Student: The target is a putative Se/S carrier protein-like domain-containing protein from Bacillota.

Target sequence: MKEKQFGVITFKSTHYAIKGDLIFKEHNINYRTIPTPREITRSCGLAIKFDLEDTDLVRDIIEKNQLTVEGIFKLIKDDQGYKAEKLN

Starting nanobody: QVQLVESGGGLVQPGGSLRLSCAASGINFKLVDVGWYRQAPGKQRELVARSSMTGRIDYADSVKGRFTISRDNDKSTVYLQMNSLKPEDTAVYYCNILTFTVDDDDEYESWGQGTQVTVSS

Here is the predicted structure of the unmutated complex.
């Protein structure tokens, strides 16, 4: 079976997640605000889902706008469910 | 199981006001987008107002300035205050929630049964 995978940006608080939503809205990329996946142990329940092919663009947007993020992850579905890998 | 219960519909004269409520259960309400849609006889269901989980609010052009959506996450309830009602607002109004489920890589969407709003002189 083909693995399903996507990117997730996590935040330390709802305040930063809201800022992230506003920033990515202005940059016209394919993204969505989601509940933080349970596979990522985090303090904030809001996260941003994005397409992995956009990872470099996402990093540039974060840097240019000085957006505070907690982490950027790749989620990959396998036989046991989703796994999270931190992207750096 | 998610349940959505609408209330507050009814018959009102043009220029009148109604307040719709939608109580949600079975879901973490602060982690969903919530909204109101309406469907008039012979027409497609259309967005009226939406409140995202990040607090962004969108309105259909036809109701902007007259309708106000609000949400109370503590009560798991979304409201629609409808002022300056017109005959064109006559429709069944549906509560909607939308979120994303990682396990299914799918959007999760649920609808209420609807509440009738009739604006007639």
């Amino acid at each position: 079976m083909k693995e399903k995978q996507f990117g997730v940006i996590t935040f330390k608080s709802t305040h930063y997640a809201i800022k992230g939503d506003l920033i990515f809205k202005e940059h016209n990329i394919n993204y969505r605000t989601i509940p933080t996946p349970r596979e990522i142990t985090r303090s904030c329940g809001l996260a941003i889902k994005f397409d992995l092919e956009d990872t470099d663009l996402v990093r540039d947007i974060i840097e240019k706008n000085q957006l505070t993020v907690e982490g950027i992850f790749k989620l990959i579905k396998d036989d046991q469910g989703y796994k999270a890998e931190k992207l750096n | 199981q998610v349940q959505l219960v609408e209330s507050g519909g009814g018959l009102v004269q043009p220029g009148g006001s109604l307040r719709l409520s939608c109580a949600a259960s079975g879901i973490n309400f602060k982690l969903v987008d919530v909204g109101w849609y309406r469907q008039a006889p012979g027409k497609q269901r259309e967005l009226v107002a939406r409140s995202s989980m990040t607090g962004r609010i969108d309105y259909a052009d036809s109701v902007k300035g007259r309708f106000t959506i609000s949400r109370d996450n503590d009560k798991s309830t979304v409201y629609l205050q409808m002022n300056s009602l017109k005959p064109e607002d006559t429709a069944v109004y549906y509560c909607n929630i939308l979120t994303f489920t990682v396990d299914d890589d799918d959007e999760y969407e649920s609808w209420g049964q609807g509440t009738q709003v009739t604006v007639s002189s």

Every structure and binding outcome here is a prediction, with nothing measured.

Numbering sequentially along each chain, the first candidate has Met53→His in CDR2 and Val102→Lys in CDR3. What happens?

Tutor: The starting nanobody has no reliable pose, so neither old residue has known partners. Predicted binding is weaker. The candidate's placement is also uncertain, leaving no contacts to explain why.

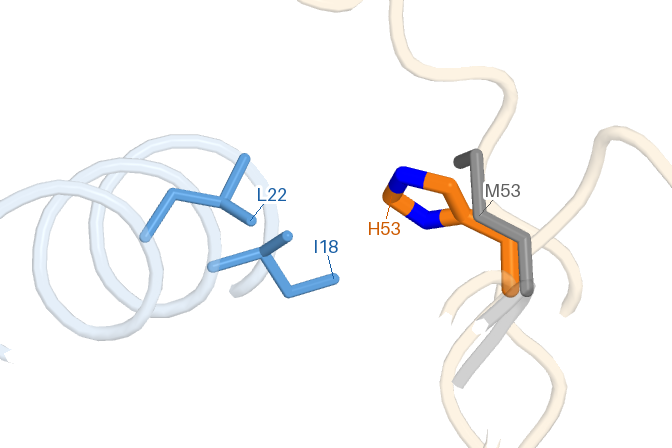
Met53→His near target Ile18 and Leu22, with the old binder laid onto the new pose (old side chain gray, new orange, target blue). Dashes in these pictures mark polar contacts in a single prediction; the description keeps to bonds found in a majority of the models.

Student: What about Glu107→Asp in CDR3?

Tutor: Glu107 has no dependable contacts either. Predicted affinity rises sharply, and this becomes the baseline. The nanobody now docks convincingly, with Asp107 forming a salt bridge to target Arg32. The shorter side chain may hold the same negative charge in a better place.

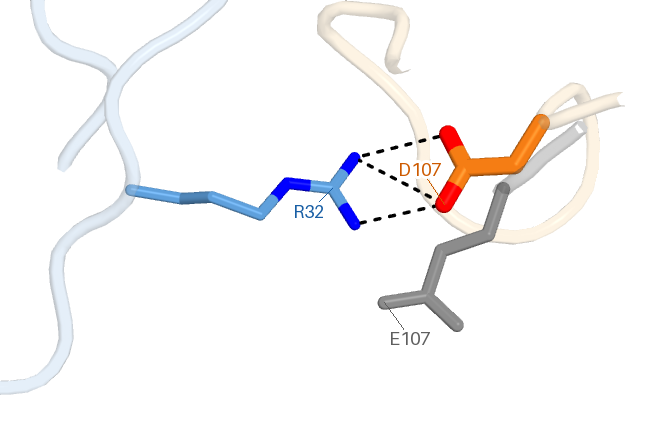
Glu107→Asp with target Arg32.

Student: And Met53→Leu?

Tutor: Met53 lies against target Thr33, Ile34, Pro35 and Leu46. The mutation is predicted to be very harmful, and the pose becomes unreliable. Leucine is also hydrophobic, but its branched shape may be awkward in this baseline.

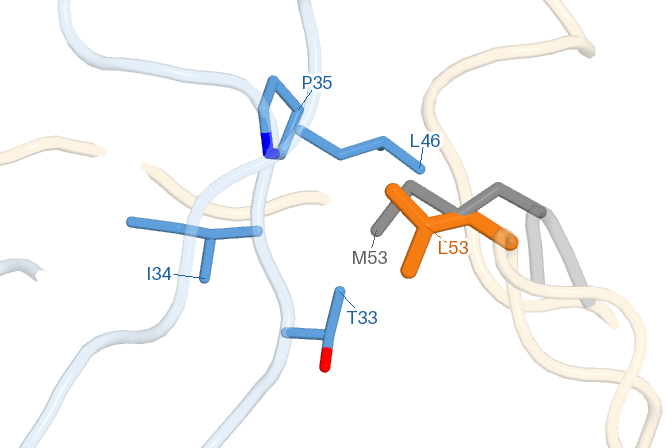
Met53→Leu with target Thr33, Ile34, Pro35 and Leu46.

Student: How does Val102→Ile fare?

Tutor: Val102 nestles among target Phe6, Ile34, Lys49, Leu75 and Tyr82. Predicted binding is weaker. Isoleucine gains target Pro37 and a backbone hydrogen bond to Lys49 but loses Leu75, while binder Asp106 loses its salt bridge to target Lys77. The extra carbon probably shifts the loop.

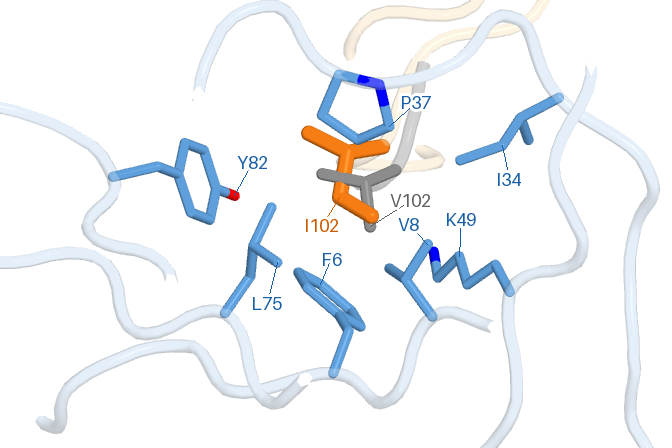
Val102→Ile with target Phe6, Ile34, Pro37, Lys49, Leu75 and Tyr82.

Student: What does Thr101→Glu do?

Tutor: Thr101 makes a backbone hydrogen bond with target Arg32. Predicted affinity falls steeply. Glu101 finds no stable partner, binder Val102 leaves target Phe6 and Ile34, and binder Asp103 approaches the like-charged target Glu39. Another acid in this acidic loop seems to displace it.

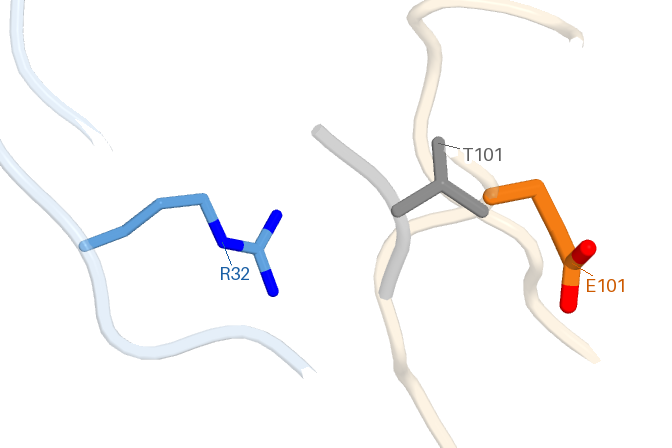
Thr101→Glu with target Arg32.

Student: Suppose we combine Thr101→Phe and Asp104→Glu?

Tutor: Thr101 has that backbone bond, and Asp104 only grazes target Arg32. Predicted binding is much weaker. Neither new residue holds a contact, and binder Asp103 loses its salt bridge to target Lys4. The loop appears to move, though either mutation could be responsible.

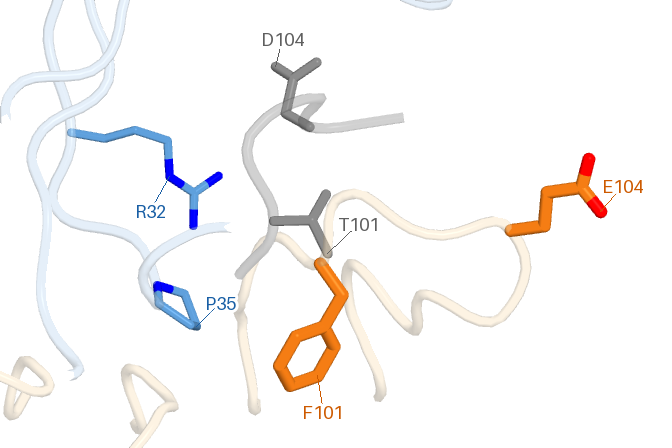
Thr101→Phe and Asp104→Glu with target Arg32 and Pro35.

Student: What about Phe100→Ser with Asp103→Thr?

Tutor: Phe100 rests on target Arg32, while Asp103 touches target Phe6 and forms salt bridges with Lys4 and Lys77. The pair is predicted to be very harmful, and no trustworthy pose remains. Losing the charge between two lysines is a plausible cause, but losing the ring may matter too.

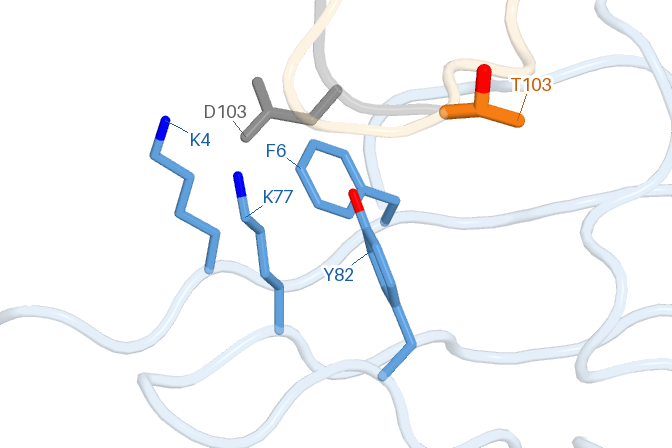
Asp103→Thr with target Lys4, Phe6, Lys77 and Tyr82, the variant laid onto the earlier design's pose.

Student: And Phe100→Pro?

Tutor: This replaces the same ring resting on target Arg32. Predicted affinity rises, so Pro100 joins Asp107 in the baseline. Proline sits against target Ile34 and Pro35 instead. Its compact ring likely suits that nonpolar surface, and its restricted backbone may steady CDR3.

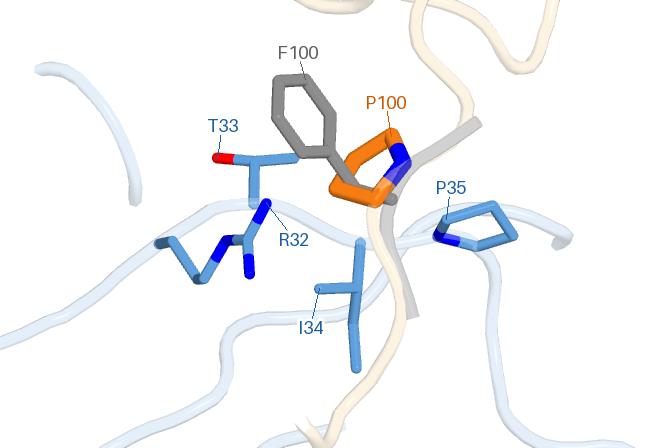
Phe100→Pro with target Arg32, Thr33, Ile34 and Pro35.

Student: How do Met53→Gln and Asp103→Met do together?

Tutor: Met53 covers the target patch from Thr33 to Pro35, plus Leu46, and Asp103 bridges target Lys4 and Lys77. Predicted binding is far weaker. Gln53 hydrogen-bonds to the target's Thr33 backbone but loses Ile34 and Pro35. Met103 touches both lysines without complementing their charge, and binder Asp105 and Asp106 lose their salt bridges too. Both mutations plausibly contribute.

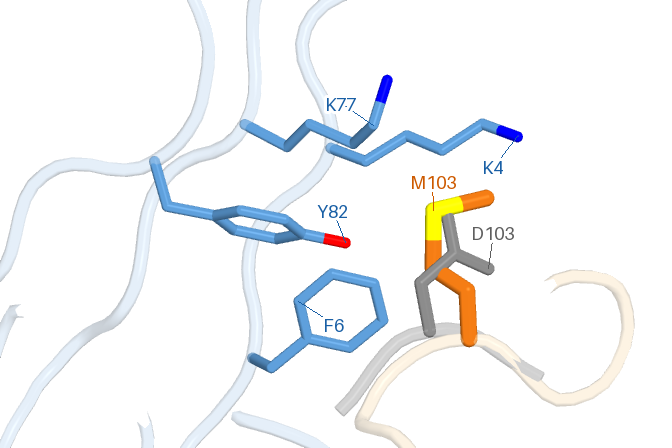
Asp103→Met with target Lys4, Phe6, Lys77 and Tyr82.

Student: What if we make Met53→Gly?

Tutor: That removes the side chain covering the same patch. Predicted affinity falls. Glycine merely brushes target Leu46, which suggests that filling this space with a nonpolar group matters.

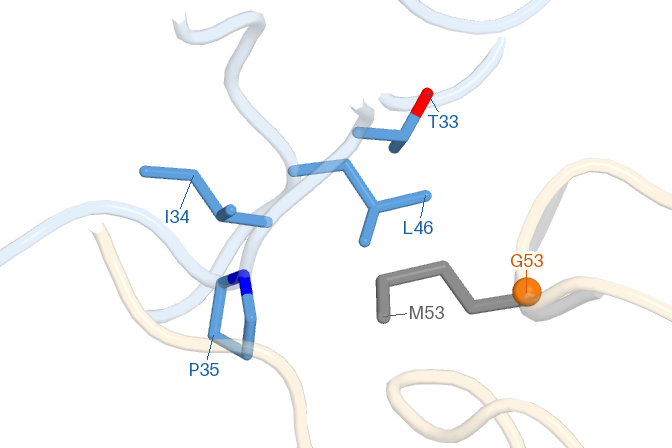
Met53→Gly with target Thr33, Ile34, Pro35 and Leu46.

Student: What about Leu31→Ser in CDR1?

Tutor: Leu31 leans on target Pro35. The mutation is predicted to be harmful. Serine hardly reaches that proline, and binder Thr101 loses its backbone bond to target Arg32. Leucine's hydrophobic contact may help position the neighbouring loop.

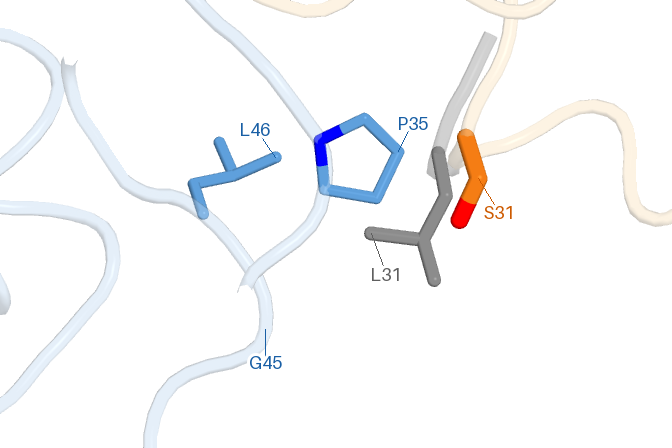
Leu31→Ser with target Pro35, Gly45 and Leu46.

Student: And Pro100→Met with Asp103→Asn?

Tutor: Pro100 contacts target Ile34 and Pro35, and Asp103 pairs with target Lys4 and Lys77. Predicted affinity falls a long way, with no credible pose left. Asparagine keeps aspartate's shape without its charge, and methionine lacks proline's rigidity. Either loss could explain it.

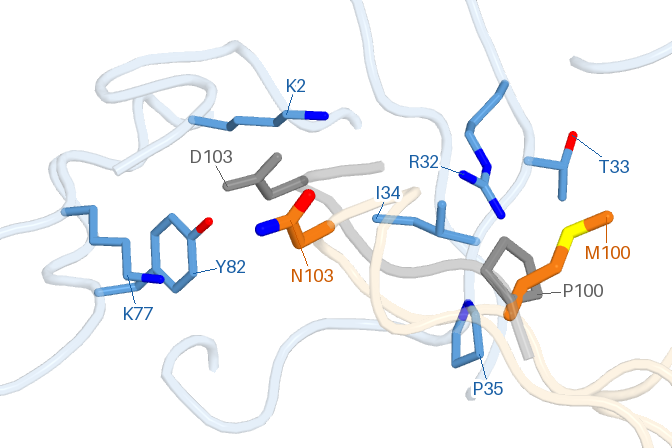
Asp103→Asn and Pro100→Met with target Arg32, Ile34, Pro35 and Lys77.

Student: How does Val102→Ile behave with Pro100 in place?

Tutor: Valine still occupies its pocket around target Phe6 and Leu75. Predicted binding is again weaker. Isoleucine reaches target Val8 and makes the backbone bond to Lys49, but again loses Leu75. Binder Asp104 gains a salt bridge to target Lys49, while binder Thr101 loses its bond to target Arg32. The added bulk seems to trade away better contacts.

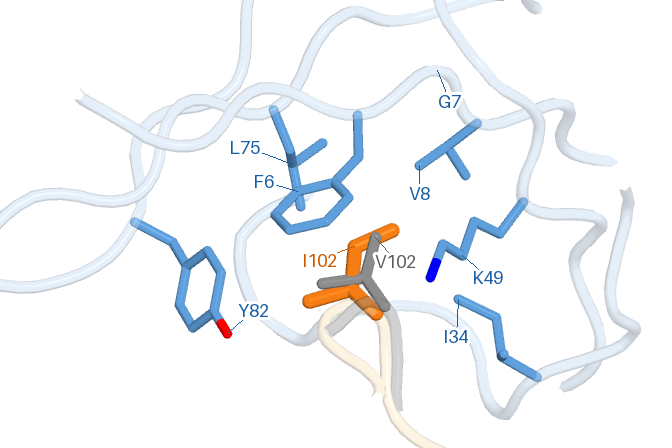
Val102→Ile with target Phe6, Val8, Ile34, Lys49, Leu75 and Tyr82.

Student: What happens with Met53→Tyr and Pro100→Met?

Tutor: Both old residues touch target Ile34 and Pro35, with Met53 also reaching Thr33 and Leu46. Together the mutations are predicted to be very harmful, and the placement becomes uncertain. Tyrosine may crowd the patch or methionine may loosen the loop, but their effects cannot be separated.

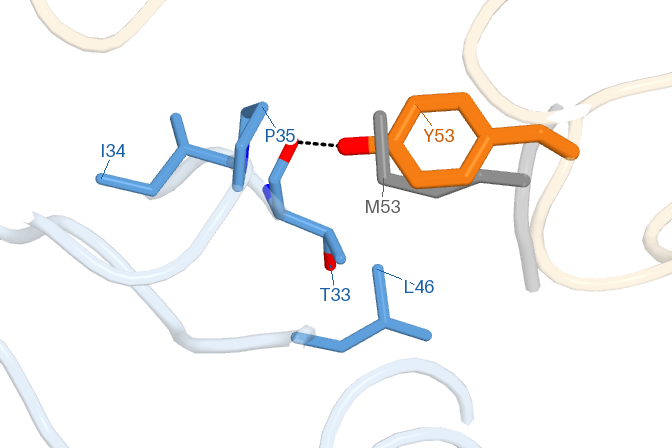
Met53→Tyr with target Thr33, Ile34, Pro35 and Leu46.

Student: And Thr101→Leu?

Tutor: Thr101's contact is its backbone bond to target Arg32. The mutation is predicted to be harmless but no real gain, so the baseline stays. Leucine keeps that bond, although binder Asp106 loses a hydrogen bond to target Tyr82. Apparently the side chain can vary if the backbone stays put, which it seemingly did not in the glutamate and phenylalanine candidates.

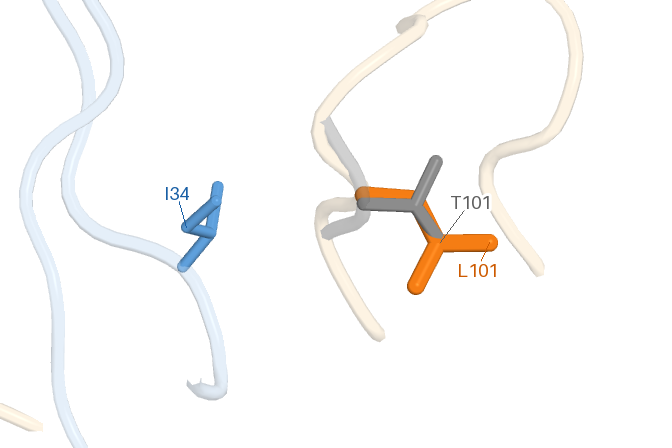
Thr101→Leu with target Ile34.

Student: What about Met53→Leu with Asp104→Pro?

Tutor: Met53 covers its usual patch, and in this baseline Asp104 forms a salt bridge with target Arg32. Predicted binding is stronger, and both mutations enter the baseline. Leu53 keeps methionine's partners, while Pro104 rests on target Arg32, which binder Asp107 still pairs with. A stiffer loop may outweigh the lost bridge, but neither mutation can take sole credit. Leu53 was predicted to be very harmful before either proline was present, so its effect may depend on context.

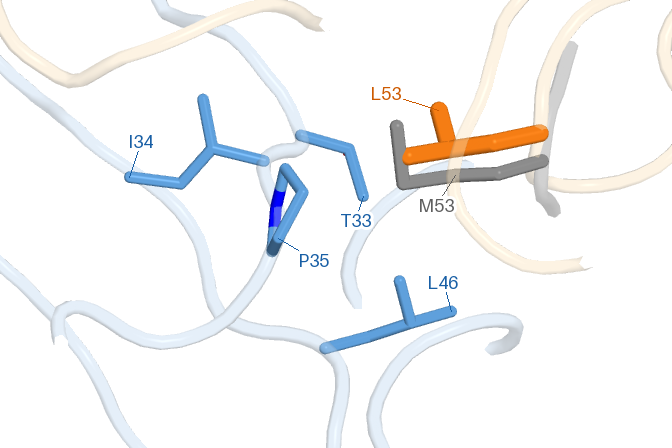
Met53→Leu with target Thr33, Ile34, Pro35 and Leu46.

Student: How does Val102→Phe fare?

Tutor: Val102 touches target Phe6, Ile34, Lys49, Leu75 and Tyr82. Predicted affinity falls. Phenylalanine gains target Pro37 but loses Ile34. Like isoleucine, it is probably too large to sit as valine does.

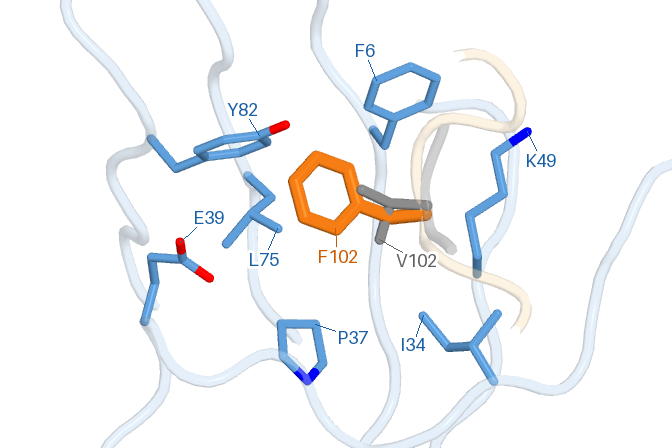
Val102→Phe with target Phe6, Ile34, Pro37, Lys49, Leu75 and Tyr82.

Student: Which design is best overall?

Tutor: The one carrying Met53→Leu, Phe100→Pro, Asp104→Pro and Glu107→Asp. It has a confidently modelled interface and much stronger predicted binding than the start.

Final nanobody: QVQLVESGGGLVQPGGSLRLSCAASGINFKLVDVGWYRQAPGKQRELVARSSLTGRIDYADSVKGRFTISRDNDKSTVYLQMNSLKPEDTAVYYCNILTPTVDPDDDYESWGQGTQVTVSS

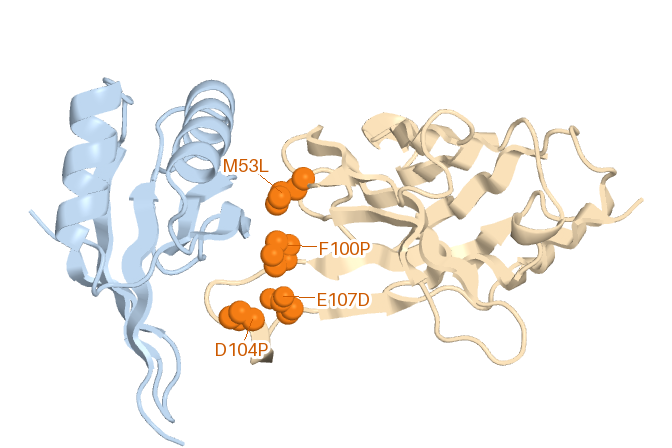
The final complex, with the target pale blue, the binder pale orange and side chains that differ from the start as orange spheres.

Student: So what does this target want from a binder?

Tutor: The predictions favor a hydrophobic core flanked by acids. Binder Val102 suits the pocket around target Phe6 and Leu75, while binder Leu31, Leu53 and Pro100 cover the nonpolar surface around target Pro35. Binder Asp103, Asp105 and Asp106 pair with target Lys4 and Lys77. Target Arg32 takes a salt bridge from binder Asp107, a backbone bond from Thr101 and contact from Pro104. In CDR2, Thr54 and Arg56 engage target Asp21, though neither was varied.

The predictions argue against enlarging binder position 102, stripping hydrophobic bulk from 31 or 53, and placing glutamate at 101 or 107. They also favor keeping Pro100 and the charge at 103, although those were only removed alongside other mutations.